# Shaping a minibinder for a MarR-type domain

The target is an HTH marR-type domain-containing protein from a candidate division Zixibacteria bacterium.

Target sequence: MSNRKAMISETLVRVLNKALANQRKPQRYGLEDMLYPAEMHMVMLIGQNPASGVTELAAKAGTTKGAVSQMIQRLVNKGLICKSSSPASGRRVFLELTNRGKVAFYSHERLHEESDRELILFIERLHRDQVKVLEKFLMLVEQGIDKRSET

Starting binder: QVDVNDPRAVLRFLASEARYNENQYEYYKKRSDNGSDDDDRRATRYLIYLIIFGILYAVVYALNS

This is the structural model for those sequences.
């Protein structure tokens, strides 16, 4: 029992440390230039939410309009997105992927499909009882969060 | 970008990762309603990462509260 708890805790810390290290590693995503994960995440949101503006993107990203505007300017400067407006949009500014932005978008999808194949196969093979164990674990995590929020 | 010695910065990073994976899950889940097996697998992957980052958030929060 205690050995199993220690193994799980050590694994979670290792995963956390890798996630933190990874956010500092830019990748090409099929481009000549490098993109940080936060930049790529905004490219994905823009490509998935056509005709969205800064306000909607900030809500989806859970951040401020100022932070989104700064990120958008960086992506425009990298030639990955462009700003548009038209009479049909009521002159609201909306965002589109450029052709280079689309290369990054689809490369990101392909990279993740390739890297996570074994994880998906593992989940697809879980029996119903094993899924219930995972659900119980998540419920206990949620309860812990709720109790801390009451203080 | 993230100060690993600042628990609040780590928590903000984990919350941001969880929200991103939630957005991806919602996008591909809606598309999978059109019968796409590829989009269903994509949605499942993002759901798994949403869960992982949620667990990491809870652990970091508990260790620093």
């Amino acid at each position: 029992m205690s050995n199993r708890k220690a193994m799980i805790s050590e694994t979670l810390v290792r995963v956390l440390n890798k996630a933190l290290a990874n956010q500092r590693k830019p990748q090409r995503y099929g481009l000549e230039d490098m993109l940080y994960p936060a930049e790529m995440h905004m490219v994905m949101l823009i490509g998935q939410n056509p005709a969205s503006g800064v306000t909607e993107l900030a809500a989806k990203a859970g951040t401020t309009k100022g932070a989104v505007s700064q990120m958008i300017q960086r992506l425009v400067n990298k030639g990955l997105i462009c700003k548009s407006s038209s009479p049909a949009s009521g002159r609201r500014v909306f965002l589109e992927l450029t052709n280079r932005g689309k290369v990054a978008f689809y490369s990101h999808e392909r990279l993740h499909e390739e890297s996570d194949r074994e994880l998906i196969l593992f989940i697809e093979r879980l029996h119903r009882d094993q899924v219930k164990v995972l659900e119980k674990f998540l419920m206990l995590v949620e309860q812990g969060i709720d109790k801390r929020s009451e203080t | 970008q993230v100060d690993v010695n600042d628990p609040r910065a780590v928590l903000r990073f984990l919350a941001s990762e969880a929200r991103y994976n939630e957005n991806q899950y919602e996008y591909y889940k809606k598309r999978s309603d059109n019968g796409s097996d590829d989009d269903d697998r994509r949605a499942t992957r993002y759901l798994i990462y949403l869960i992982i980052f949620g667990i990491l958030y809870a652990v970091v929060y508990a260790l620093n509260s």

All structures and binding effects here are computed, not measured.

## 1. I48V, F53W, V60L

Binder Ile48 rests on target Leu119 and Ile123, Phe53 on Ala19, and Val60 grazes Leu16. What does resizing these hydrophobic side chains do?

Result: Predicted binding hardly moves, so the starting design stays. Val48 keeps both partners and adds target Ile120, while the larger Trp53 still reaches only Ala19.

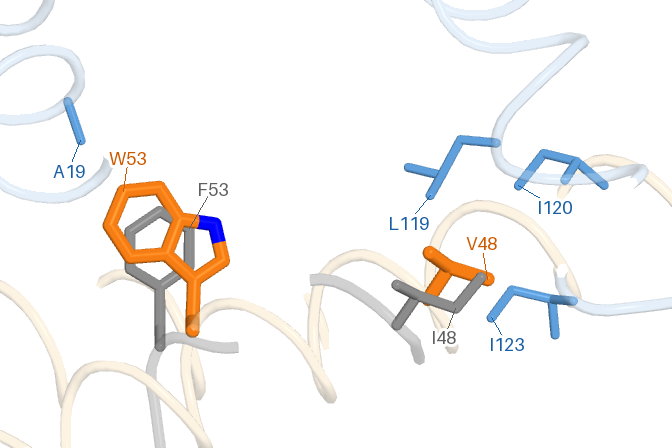
I48V and F53W beside target Ala19, Leu119 and Ile123, with old side chains gray, new ones orange and target residues blue. In every panel, a dashed line is a polar contact in that particular model; some don't hold up in repeat predictions, and the text doesn't count them.

## 2. R19K, T44D, I51V

Binder Arg19 lies against target Lys60, Ala61 and Gly62, Thr44 against Ile120, and Ile51 against Leu138. Do these replacements matter?

Result: The model finds binding about as likely, and nothing is kept. Val51 holds its contact, but Lys19 and Asp44 largely lose theirs, which therefore seem dispensable here.

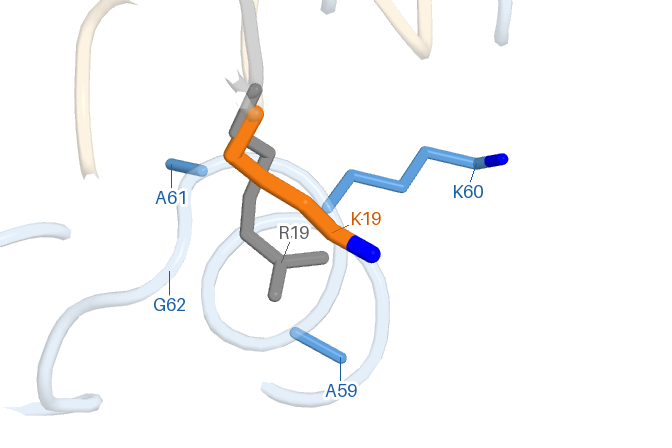
R19K near target Ala59, Lys60, Ala61 and Gly62.

## 3. V2I, R41D, L56V

Binder Val2 touches target Leu20 and Gln23, Arg41 brushes Ile120 and Glu124, and Leu56 meets Leu12 and Leu16. How does this variant fare?

Result: It is predicted to impair binding and is dropped. Ile2 loses target Gln23, the shorter Val56 loses Leu16, and binder Arg45 loses its salt bridge to Asp116. Any of these could contribute.

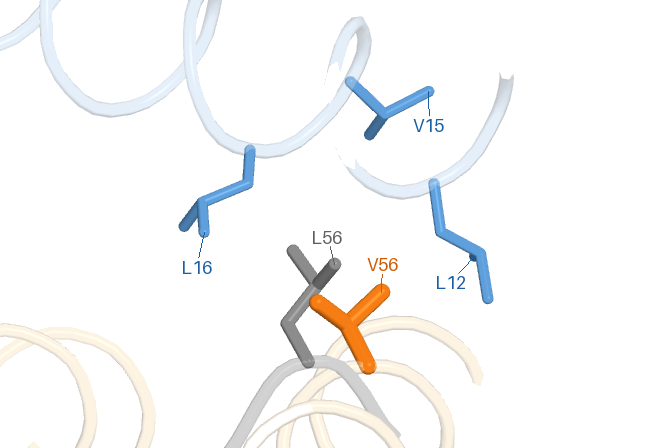
L56V beside target Leu12, Val15 and Leu16.

## 4. Y20G, Y27F, R45K

Binder Tyr20 sits on target His41 and Met44, Tyr27 on Gln48, and Arg45 pairs with Asp116. What happens when all three change?

Result: The variant is far less likely to bind, by the model, and is discarded. It has no reliable placement on the target; losing the whole ring at binder position 20 is one plausible cause.

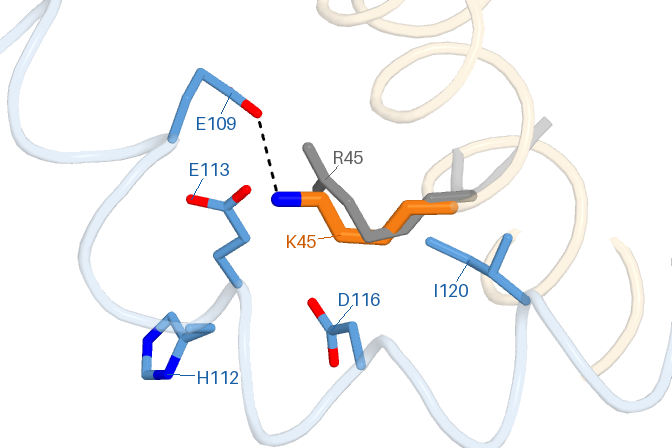
R45K near target His112, Asp116 and Ile120.

## 5. N23H, Y49F, L56Y

Binder Asn23 hydrogen-bonds to target Lys60's backbone and Tyr49 to Asp116, while Leu56 contacts Leu12 and Leu16. Do different rings suit these sites?

Result: Together they are predicted to impair binding and are set aside. His23 and Tyr56 form new hydrogen bonds, but both original bonds vanish, Phe49 having no hydroxyl. The exchange may be a poor one.

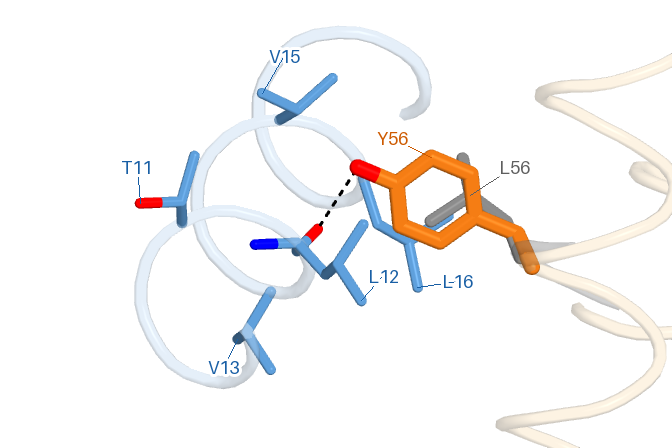
L56Y beside target Leu12, Val15 and Leu16.

## 6. V4L, N23Q, I48V

Binder Val4 touches target Leu20, Asn23 meets Leu45 and Lys60, and Ile48 meets Leu119 and Ile123. Does one carbon more or less at each site count?

Result: No real change in binding is predicted, and the starting design remains. Leu4 and Val48 keep their partners. Gln23 retains only packing with target Lys60, suggesting Asn23's hydrogen bond is not essential.

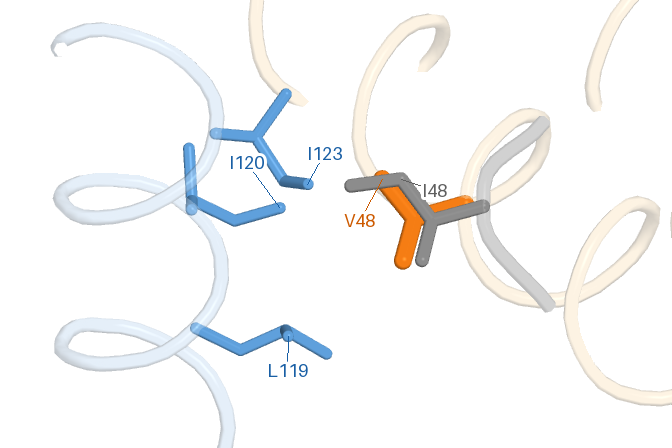
I48V beside target Leu119, Ile120 and Ile123.

## 7. N21Y, N23Y, G54S

Binder Asn21 and Gly54 have no lasting target contacts, while Asn23 lies on target Leu45 and Lys60. What do two tyrosines and a serine bring?

Result: This variant is more likely to bind, by the model, and becomes the best design so far. Tyr21 reaches target His41, Tyr23 keeps its packing and hydrogen-bonds to Asn49, and Ser54 finds no partner. The rings probably cover more surface, though their shares cannot be separated.

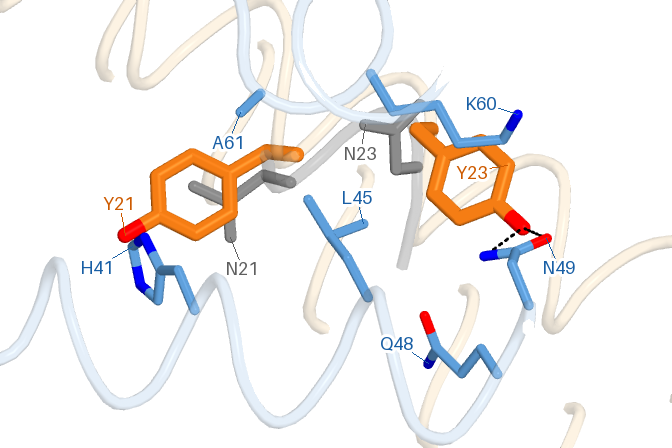
N21Y and N23Y near target His41, Leu45, Asn49 and Lys60.

## 8. Q1D, F53Y, Y61W

Binder Gln1 skims target Gln23, Arg24 and Tyr36, Phe53 touches Ala19, and Tyr61 touches Arg148. What follows from an added charge and two ring swaps?

Result: Predicted binding stays level, so variant 7 stands. Both rings keep their partners, and Asp1 forms a salt bridge with target Arg24 without evident net benefit.

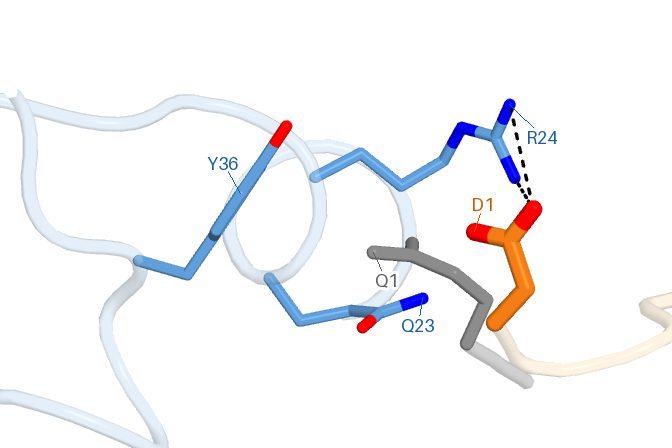
Q1D near target Gln23, Arg24 and Tyr36.

## 9. Q1Y, R45Y, Y49D

Binder Gln1 is barely engaged, Arg45 forms salt bridges with target Glu109 and Asp116, and Tyr49 hydrogen-bonds to Asp116. How does the target take these replacements?

Result: Binding is less likely, by the model, and they are dropped. Tyr1 and Tyr45 gain packing, but the salt bridges disappear and Asp49 sits near target Asp116. This acidic patch probably disfavors the shift toward negative charge.

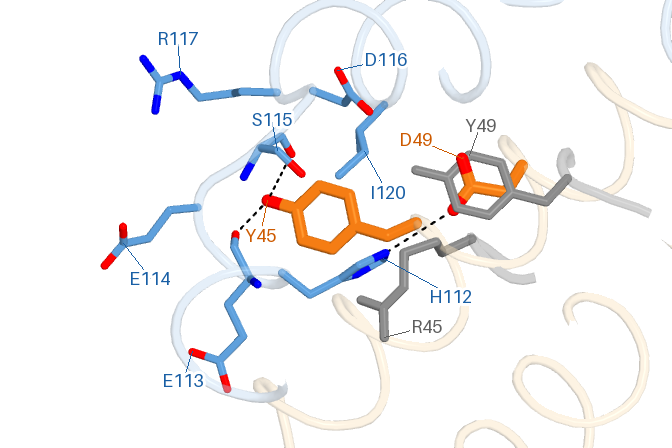
R45Y and Y49D near target His112, Glu113 and Asp116.

## 10. V2Y, Y20D, Y61E

Binder Val2 contacts target Gln23, Tyr20 contacts His41 and Leu45, and Tyr61 contacts Arg148. How do a ring and two acids compare?

Result: They are predicted to impair binding severely and are not kept. No dependable complex emerges. As in variant 4, binder Tyr20 is gone, which hints that its ring matters.

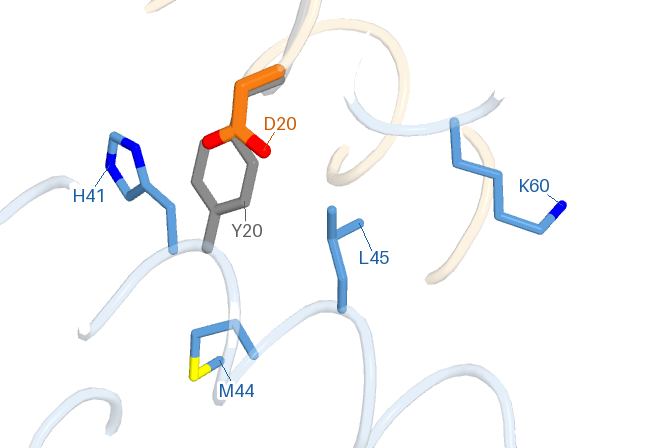
Y20D near target His41, Met44 and Leu45.

## 11. Y20H, Y46M, L56E

Binder Tyr20 covers target His41 and Leu45, Tyr46 grazes His108 and Glu109, and Leu56 nestles against Leu12, Val15 and Leu16. What does this trio do?

Result: By the model, binding becomes much less likely, and variant 7 stays. His20 loses target Leu45, and Met46 makes no stable contact. Glu56 keeps its neighbors, but a charge among hydrophobic side chains is probably costly.

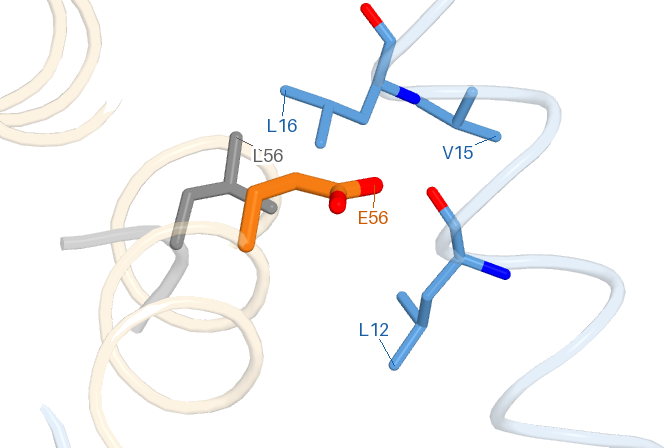
L56E beside target Leu12, Val15 and Leu16.

## 12. Q1D, E17Y, I48A

Binder Gln1 brushes target Arg24, Glu17 brushes His41, and Ile48 rests on Leu119 and Ile123. Where does this combination lead?

Result: It is predicted to improve binding and becomes the best design so far. Asp1 pairs with target Arg24, Tyr17 packs against His41, and Ala48 keeps both partners. Since Q1D brought no net gain in variant 8, the ring or the smaller side chain may matter more.

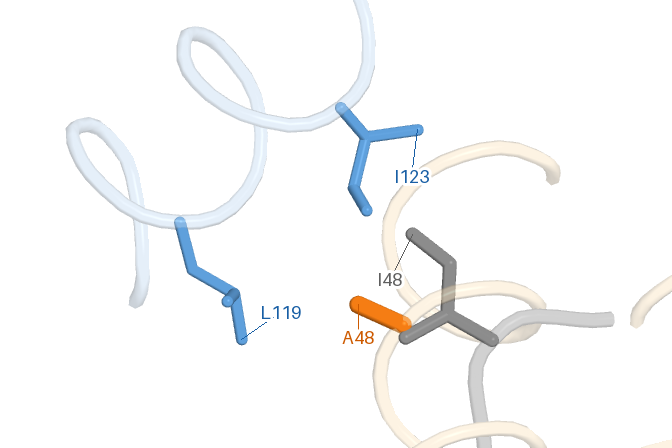
I48A beside target Leu119 and Ile123.

## 13. D1S, Y17L, E22I

Binder Asp1 pairs with target Arg24, Tyr17 lies on His41, and Glu22 sits near the like-charged Glu142. What if both acids and the ring go?

Result: The replacements are predicted to impair binding sharply and are discarded. Ser1 and Ile22 have no steady partners, and Leu17 only skims target His41. The lost contacts seem to outweigh any relief from repulsion.

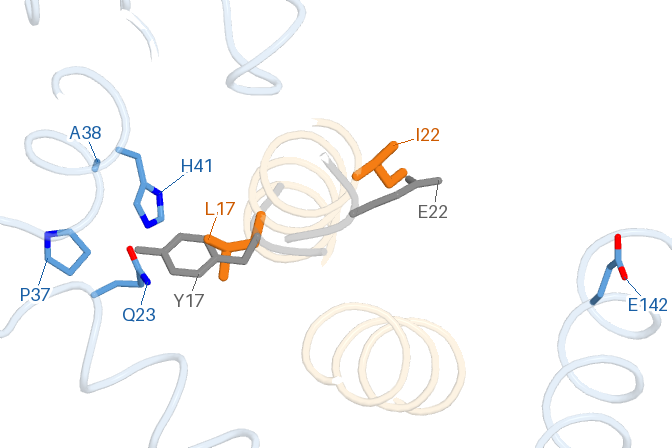
Y17L and E22I near target His41 and Glu142.

## 14. V4L, A9G, Y23Q

Binder Val4 touches target Leu20, Ala9 has no regular partner, and Tyr23 engages Leu45, Asn49 and Lys60. How does this variant compare?

Result: It is less likely to bind, by the model, so variant 12 remains. Gln23 keeps only target Lys60, and Leu4 loosens from Leu20. Gly9 may also destabilize the binder's helix.

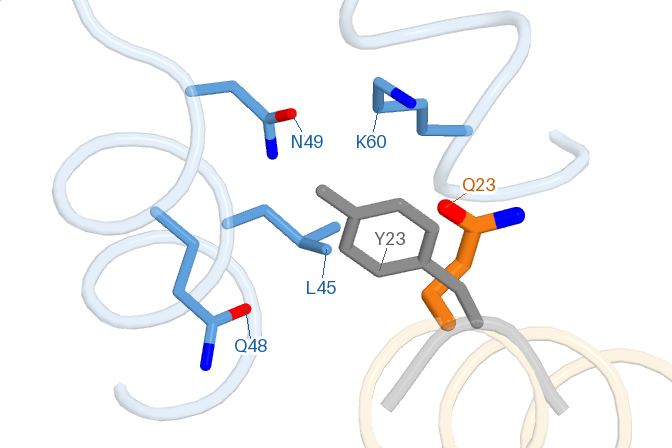
Y23Q near target Leu45, Asn49 and Lys60.

## 15. Y23Q, T44D, I55Y

Binder Tyr23 again spans target Leu45, Asn49 and Lys60, Thr44 meets Ile120 and Ile123, and Ile55 meets Leu12 and Phe137. What is their joint effect?

Result: The variant is predicted to impair binding greatly and is dropped. Gln23 again loses contacts, while Tyr55 keeps its partners. Asp44 now lies near target Glu124, a possible repulsion not seen when variant 2 tolerated it.

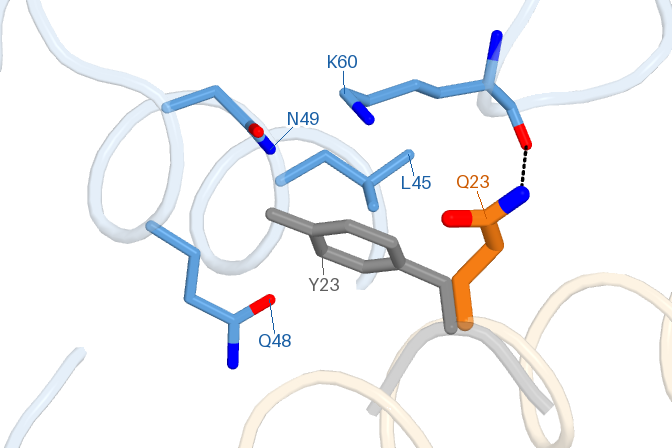
Y23Q beside target Leu45, Gln48, Asn49 and Lys60.

## 16. Y17L, Y20Q, Y28Q

Binder Tyr17 and Tyr20 share target His41, Tyr20 also meets Leu45, and Tyr28 hydrogen-bonds to Glu109. What do non-aromatic side chains do here?

Result: Binding is far less likely, by the model, and they are not kept. The binder cannot be placed with confidence, perhaps because two rings leave target His41 at once.

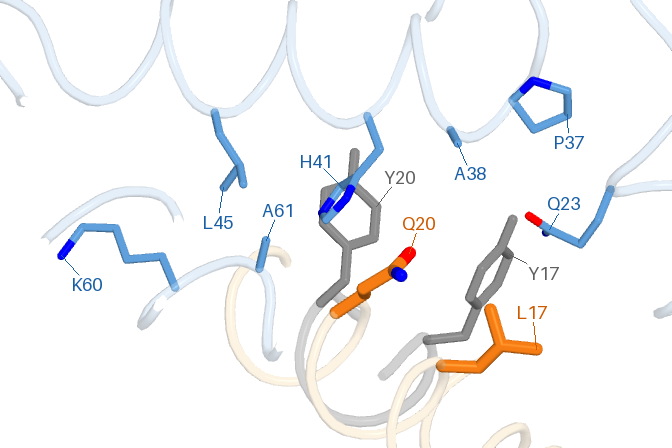
Y17L and Y20Q near target His41 and Leu45.

## What the target wants

The best design overall is variant 12, carrying Q1D, E17Y, N21Y, N23Y, I48A and G54S. By the model, it is far more likely to bind than the starting design.

Final binder: DVDVNDPRAVLRFLASYARYYEYQYEYYKKRSDNGSDDDDRRATRYLAYLIIFSILYAVVYALNS

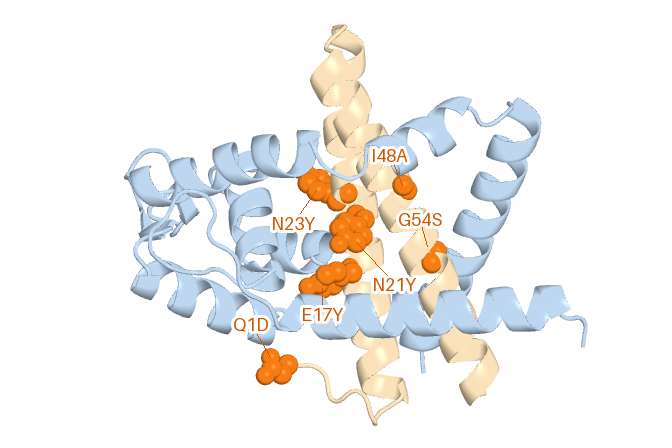
The final complex, target pale blue and binder pale orange, with changed side chains as orange spheres.

The predictions favor tyrosines on the binder's first helix: Tyr17 and Tyr20 against target His41, and Tyr23 across Leu45, Lys60 and Asn49. Every variant replacing Tyr20 fares much worse, although replacements always come in groups, so individual roles remain inferences.

On the second helix, they favor Leu56 against the target's hydrophobic Val15 and Leu16, and Arg45 and Tyr49 beside its acidic Asp116. Binder position 48 needs only a small nonpolar side chain against target Leu119 and Ile123, while position 53 accepts several aromatics. Binder Asp1 complements target Arg24, with uncertain benefit.

The predictions argue against removing the first helix's interface rings, putting charge at binder position 56, or bringing another acid next to target Asp116.